User: The target is the MORN repeat protein of Schleiferia thermophila.

Target sequence: MWVTKNAYRPKHPKFSIPKEPFKANELINNHLLYVSTKKFVNYDGSVVIGYMGFYSDGRMIIDNTWEKEMSQTLNERNSFNTASSIGYYTTNGNTIKMEYFLPGDGGRYETREGIIKKDTIILIEKIPQPLRKEIRSDTLVKSSYPLQDN

Starting nanobody, numbered sequentially along the chain: QVQLVESGGGLVQAGGSLRLSCAASGRTSSIIYMGWFRQAPGKERESVAAISADGGDTHYADSVKGRFTISRDNSKNTVYLQMNSLKPEDTAVYYCAAEVRPPYSPYDTDLYWGQGTQVTVSS

Co-folded model of the target and the binder:
Amino acid sequence: MWVTKNAYRPKHPKFSIPKEPFKANELINNHLLYVSTKKFVNYDGSVVIGYMGFYSDGRMIIDNTWEKEMSQTLNERNSFNTASSIGYYTTNGNTIKMEYFLPGDGGRYETREGIIKKDTIILIEKIPQPLRKEIRSDTLVKSSYPLQDN
Amino acid sequence: QVQLVESGGGLVQAGGSLRLSCAASGRTSSIIYMGWFRQAPGKERESVAAISADGGDTHYADSVKGRFTISRDNSKNTVYLQMNSLKPEDTAVYYCAAEVRPPYSPYDTDLYWGQGTQVTVSS
């Protein structure tokens, strides 16, 4: 595990997404961040908002922000080099598959699928969580915040 | 990190009652669900009951519905399992679990477990 200014990265990346040349997909905007339409409210009342960014070369970022700090966070942690978590994605028609690295607790890789609908990406939870018993659907909408090329 | 500590287990006669407690510490503001699982000797761990962070969503296994009640005390980051009308089949180690949102993704969760507390129901 190694550290950038704002984030940890795996020292020896083990992403499983294929090495095949990336196929560009016009349904995905590669210049703007996608921001969650739902707010995640913690026990103490604090509010977290999630966001993602997708590059034309198949790289992606995923991160979150405290709601009170959203403008600052989305302008500071908006690139592959500055986001807390990074990964790779592929698409097939309107389906998107993502694999990203979560740095906490020694790090782990996660996969996620979603459906692209116009300016929206609808995330699908594929495996029910042990405590909830039901599958959730979360959404992100294209915003005015830029995805930076770093 | 979240740490979970169970208490309240013990030996009780069939038809009796016990109340389990689970105290959470650490990054408790990021907990979104807490619940109870149990594991009897030679069996797989199974879900018993769960409650959401805001208390508005509860779930129970069919085998305990009507007999067990999960509740929370938000001021103490503690959940309780009130177990009434206990049967020998309820004998197991009971584990507290917490589902937590990690700081790097609101879309993913981590699951934390307590050490377990033994409940033994004699006939």

All structures and binding outcomes here are predicted, not measured.

What does Ile32Phe/Tyr104Ile/Ser105Tyr do to the nanobody?

Model: In CDR3, Tyr104 rests against target Ser84 and Pro103, while Ser105 grazes target Ile62, Asn64, Tyr100 and Leu102. CDR1's Ile32 has no consistent partner. The mutant ranks lower, so the starting design remains the baseline. The model cannot place it reliably, leaving the cause unclear.

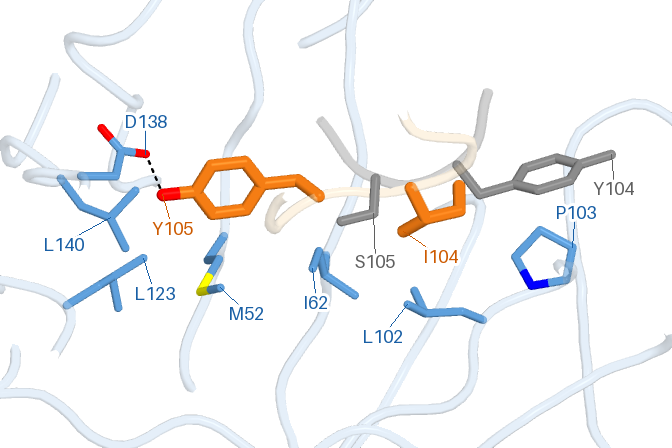
Tyr104Ile/Ser105Tyr near target Ile62, Leu102 and Pro103, with old side chains gray, new ones orange and target residues blue. In every panel, a dashed line is a polar contact in that particular model; the text follows the consensus of the predictions, so the two can differ.

User: What about Asp54Val/Ala98Val/Tyr107Trp?

Model: CDR2's Asp54 makes no lasting contact, and CDR3's Ala98 skims target Leu131. Tyr107 lies among target Phe40, Met52, Ile62, Leu123 and Leu140, hydrogen-bonding to the target's Gly50 backbone. The modelled interaction gets stronger, making this the baseline.

Trp107 gives up that bond but adds target Tyr51 and Asp138, Val54 reaches target Val41, Asn42 and Tyr43, and Val98 stays marginal. A larger ring may fill the mostly hydrophobic pocket better, though valine's new packing could matter too.

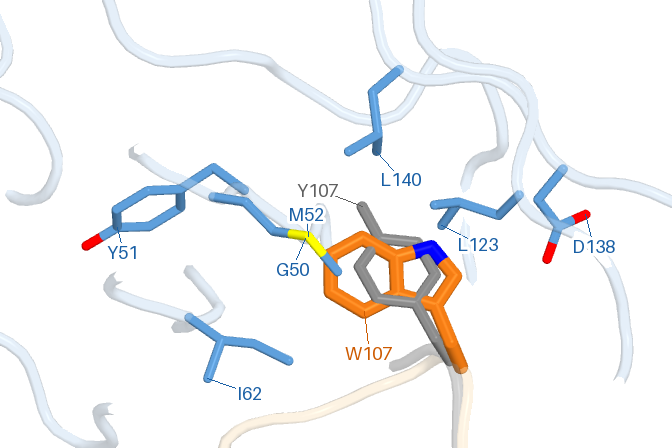
Tyr107Trp among target Tyr51, Met52, Ile62, Leu123, Asp138 and Leu140.

User: And Tyr104Ser/Thr109Ala, in CDR3?

Model: Tyr104 touches target Ser84 and Pro103, and Thr109 hydrogen-bonds to target Gln129 and Arg108. This mutant is superior by the score and is carried forward. Ser104 keeps target Ser84 and hydrogen-bonds to neighbouring Ser85, while Ala109 retains only its backbone bond to Arg108. Binder Asp108 gains a salt bridge with target Lys126. A small hydroxyl side chain plausibly suits the two target serines, but neither substitution is tested alone.

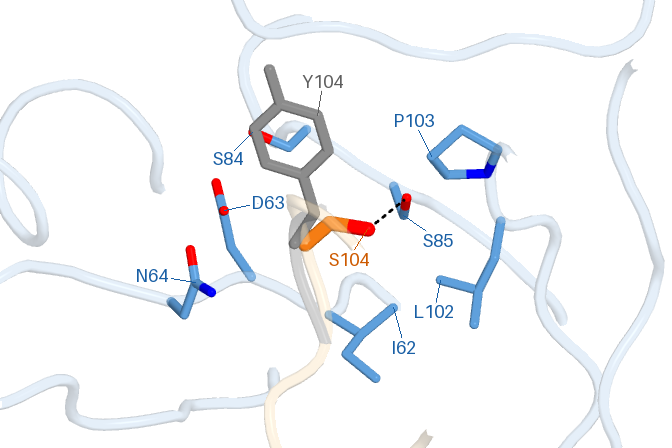
Tyr104Ser beside target Ser84, Ser85 and Pro103.

User: How does Val54His/Asp108Ser fare?

Model: Val54 contacts target Val41 and Asn42. CDR3's Asp108 hydrogen-bonds to target Tyr100 and pairs with target Arg112 and Lys126, but sits near the target's negative Glu110. The ranking is about the same, and the baseline stays. Ser108 hydrogen-bonds to Glu110, and His54 to the Asn42 backbone. New bonds and relief from repulsion may offset the lost salt bridges.

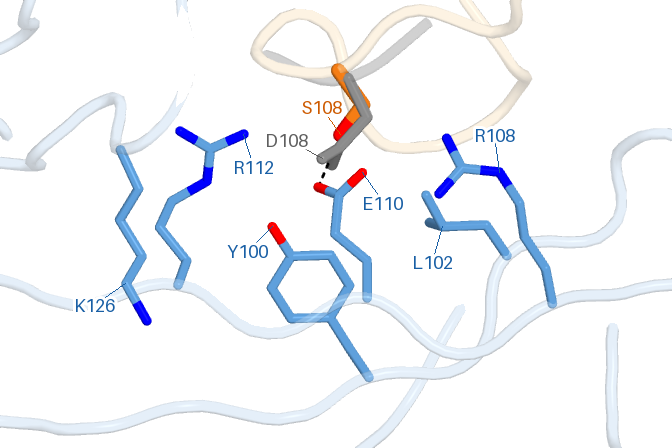
Asp108Ser near target Tyr100, Glu110, Arg112 and Lys126.

User: What happens with His59Asp/Pro103Ile/Trp107Gln?

Model: CDR2's His59 leans on target Lys133, CDR3's Pro103 meets the target's own Pro103, and Trp107 fills the pocket. By the model, this mutant is less likely to bind, and it is dropped. Asp59 gains a salt bridge to Lys133 and Ile103 adds target Tyr8, but Gln107 keeps only target Phe40 and Asp138. Losing the ring's broad hydrophobic contact probably outweighs those gains.

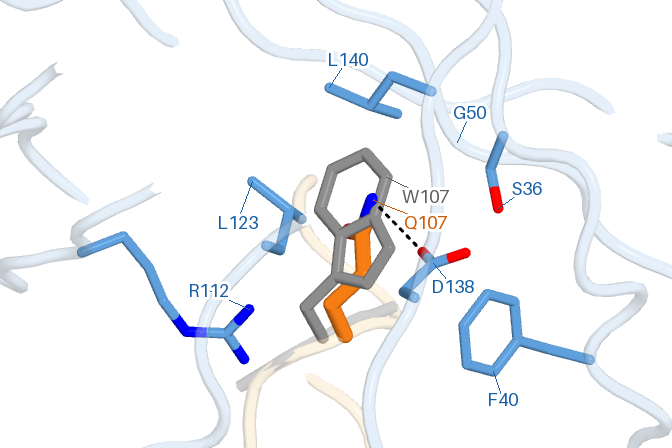
Trp107Gln near target Phe40, Leu123, Asp138 and Leu140.

User: What about Ser104Arg/Asp108Trp?

Model: Ser104 bonds to target Ser85, and Asp108 to target Tyr100, Arg112 and Lys126. The mutant ranks far below the baseline, with no dependable bound structure. Both substitutions put bulk where short polar side chains fit, so crowding is plausible.

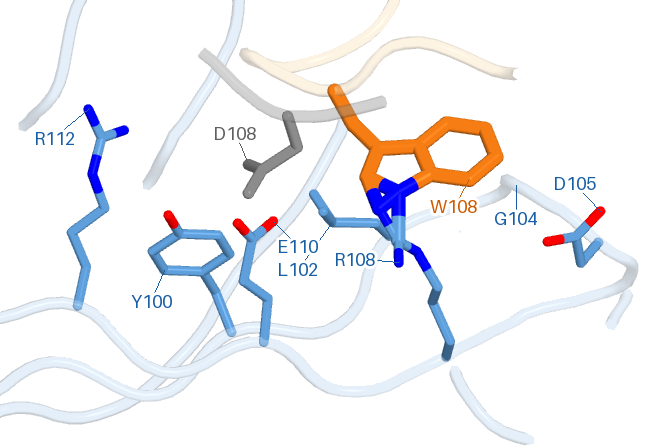
Asp108Trp beside target Tyr100, Leu102, Glu110 and Arg112.

User: And Gly35Thr/Asp108Phe?

Model: CDR1's Gly35 brushes target Leu131, while Asp108 makes its polar bonds beside target Leu102. The modelled interaction gets much weaker, so the baseline holds. The new contacts are uncertain. With serine tolerated at binder position 108, the two aromatic mutants suggest size matters more than charge there, although each carries another substitution.

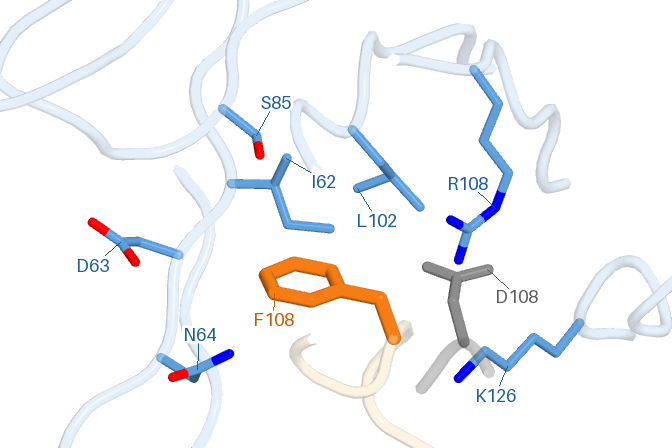
Asp108Phe with target Leu102, Arg108 and Lys126.

User: How about Val54Leu/Ala97Val/Pro106Tyr?

Model: Val54 touches target Val41 and Asn42. In CDR3, Ala97 meets target Leu131, and Pro106 lies against target Phe40 and Gly50. The mutant is inferior by the score and is set aside.

Tyr106 hydrogen-bonds to target Asp138 and the target's Lys38 backbone, Val97 keeps Leu131, and Leu54 makes only glancing contact. Binder Trp107 loses Phe40, and binder Asp108 loses target Lys126. Replacing the rigid proline may shift the loop at its neighbours' expense.

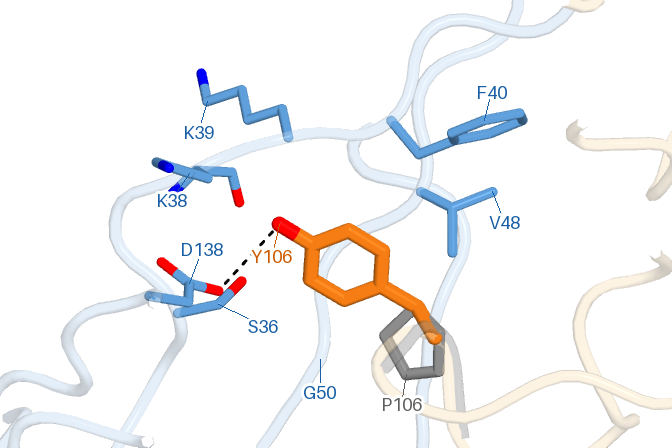
Pro106Tyr near target Lys38, Phe40, Gly50 and Asp138.

User: What does His59Arg/Pro106Arg do?

Model: His59 contacts target Lys133, and Pro106 target Phe40 and Gly50. The model finds this mutant much less likely to bind than the baseline and settles on no clear arrangement. Arg59 could repel Lys133, while Arg106 may remove a constraint on the loop's shape.

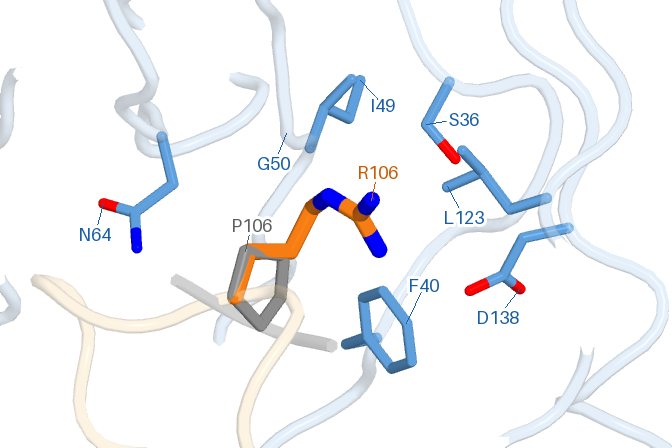
Pro106Arg near target Phe40, Gly50 and Asp138.

User: And Ser29Ile/Ala50Thr?

Model: CDR1's Ser29 has no stable partner in the baseline, and CDR2's Ala50 touches target Leu131. The mutant ranks higher and becomes the baseline. Ile29 lies against target Asn42, Tyr43 and Asp44, and framework Asn77 gains a hydrogen bond to that tyrosine. Thr50 keeps Leu131. Extra packing around Tyr43 is a likely reason, though threonine may contribute.

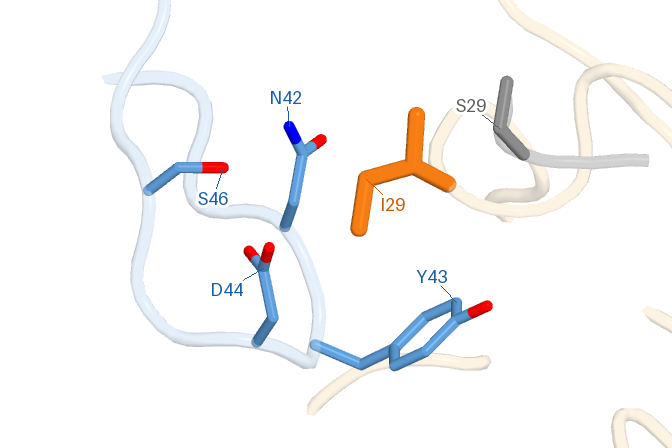
Ser29Ile beside target Asn42, Tyr43 and Asp44.

User: What about Pro102Gln/Trp107Asn?

Model: CDR3's Pro102 rests on target Leu102, and Trp107 spans the pocket, hydrogen-bonding to target Asp138. This mutant is far inferior to the baseline by the score, and its placement is unreliable. Asparagine is probably too small and polar for the pocket, and losing proline may loosen the loop.

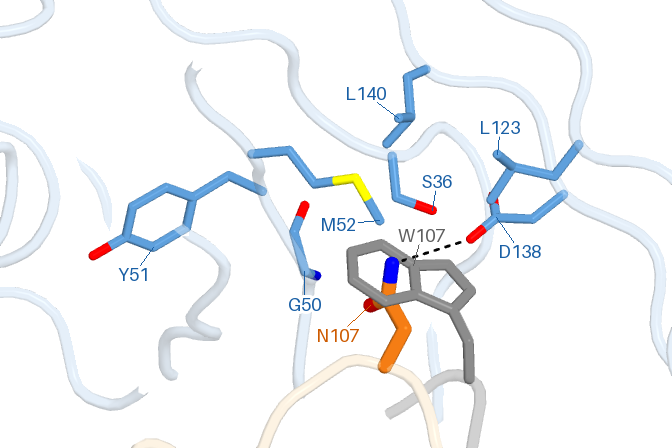
Trp107Asn among target Met52, Leu123, Asp138 and Leu140.

User: How does Ile29Tyr/Arg101Gly/Trp107Tyr compare?

Model: Ile29 covers the target's Tyr43 loop, and Trp107 occupies the pocket. CDR3's Arg101 lies along target Phe40 and hydrogen-bonds to target Asn42. The mutant ranks far lower and is discarded, with no trustworthy complex to inspect. Tyr107 fits the pocket in the starting design, so suspicion also falls on the missing arginine and the bulkier residue 29.

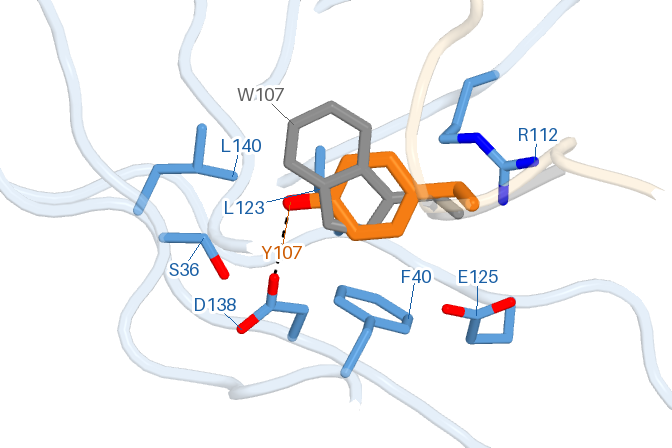
Trp107Tyr near target Phe40, Arg112, Leu123 and Asp138.

User: What happens with Ile29Ser/Val54Asp?

Model: Ile29 and Val54 both touch target Asn42 and Tyr43. With the starting residues restored, the modelled interaction gets weaker, so the baseline stands. Ser29 only grazes Asn42, Asp54 disengages, and binder Asn77 loses its bond to Tyr43. This supports nonpolar packing here without separating the two positions.

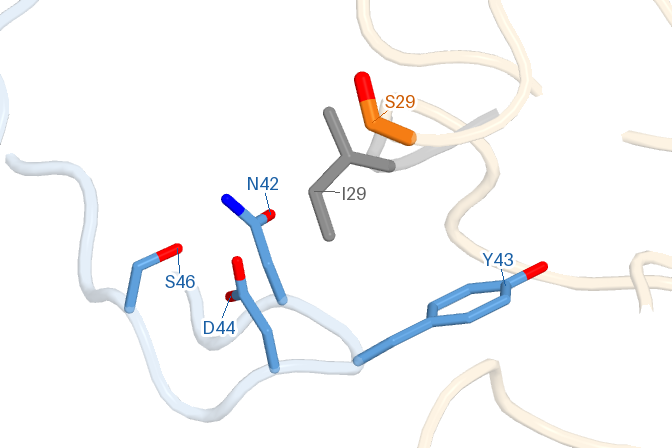
Ile29Ser beside target Asn42, Tyr43 and Asp44.

User: And Ser105Arg/Leu111Asn, in CDR3?

Model: Ser105 touches target Leu102, and Leu111 target Pro130. By the model, binding is much less likely, and neither substitution is kept. Arg105 adds target Ile62 and Tyr100 but approaches the target's positive Arg108. Asn111 keeps Pro130 and hydrogen-bonds to target Gln129. Binder Ile29 and Val54 both lose target Tyr43, suggesting that repulsion or bulk shifts the nanobody.

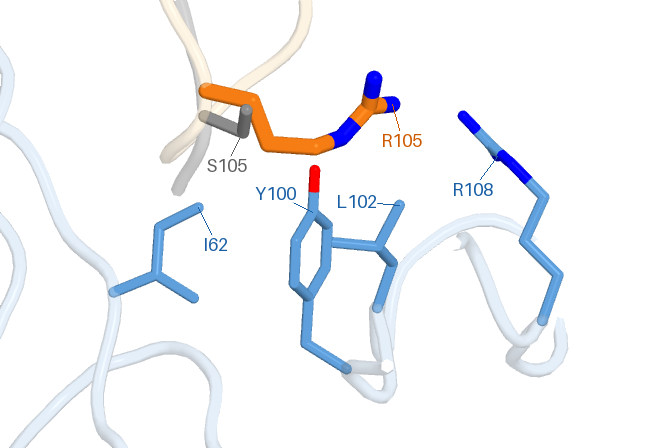
Ser105Arg near target Ile62, Tyr100, Leu102 and Arg108.

User: What about Thr50Phe/Pro103Gln/Tyr112Trp?

Model: Thr50 meets target Leu131. Binder Pro103 touches target Tyr8 and Pro103, with its backbone bonded to target Asn64, while CDR3's Tyr112 skims target Asp105. The mutant ranks far below the baseline and yields no convincing complex. Crowding at Leu131 or a less rigid CDR3 could be responsible, but there are no contacts to decide by.

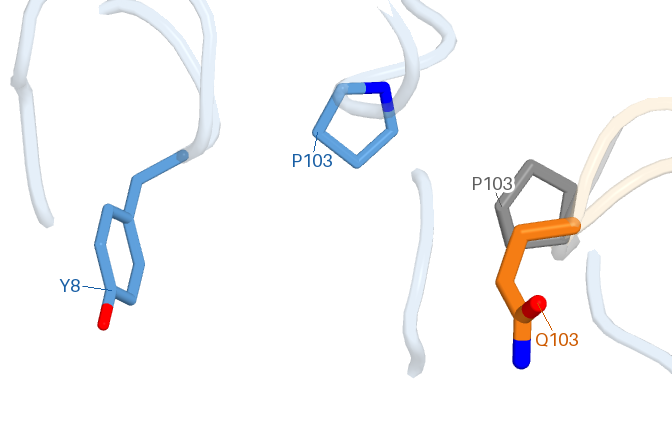
Binder Pro103Gln beside target Tyr8 and Pro103.

User: Which design is best overall, and what does this target want?

Model: The best carries Ser29Ile/Ala50Thr/Asp54Val/Ala98Val/Tyr104Ser/Tyr107Trp/Thr109Ala. It ranks far higher than the start, with moderate confidence in its predicted interface.

Its sequence: QVQLVESGGGLVQAGGSLRLSCAASGRTISIIYMGWFRQAPGKERESVATISAVGGDTHYADSVKGRFTISRDNSKNTVYLQMNSLKPEDTAVYYCAVEVRPPSSPWDADLYWGQGTQVTVSS

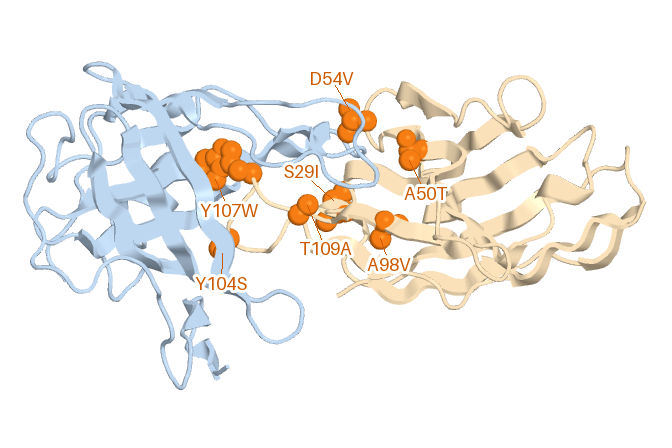
The whole complex, with the target pale blue, the binder pale orange and side chains that differ from the start as orange spheres.

The predictions favor a large aromatic residue at binder position 107, with tryptophan filling the pocket formed by target Phe40, Met52, Ile62, Leu123 and Leu140. Around it, they favor short polar side chains: serine at 104 and 105, and aspartate or serine at 108. Branched nonpolar Ile29 and Val54 suit the target's Tyr43 loop, while binder Tyr33, Phe37, Thr50 and Leu111 cover the patch at target Pro130 and Leu131. Binder Glu99 and Asp110 supply salt bridges to target Arg132 and Arg108, respectively.

The predictions disfavor polar amides at binder position 107, aromatics at 108, bulk at 105, and replacing Arg101 or the prolines at 102, 103 and 106. Because every mutant combines substitutions, these preferences for single positions remain inferences.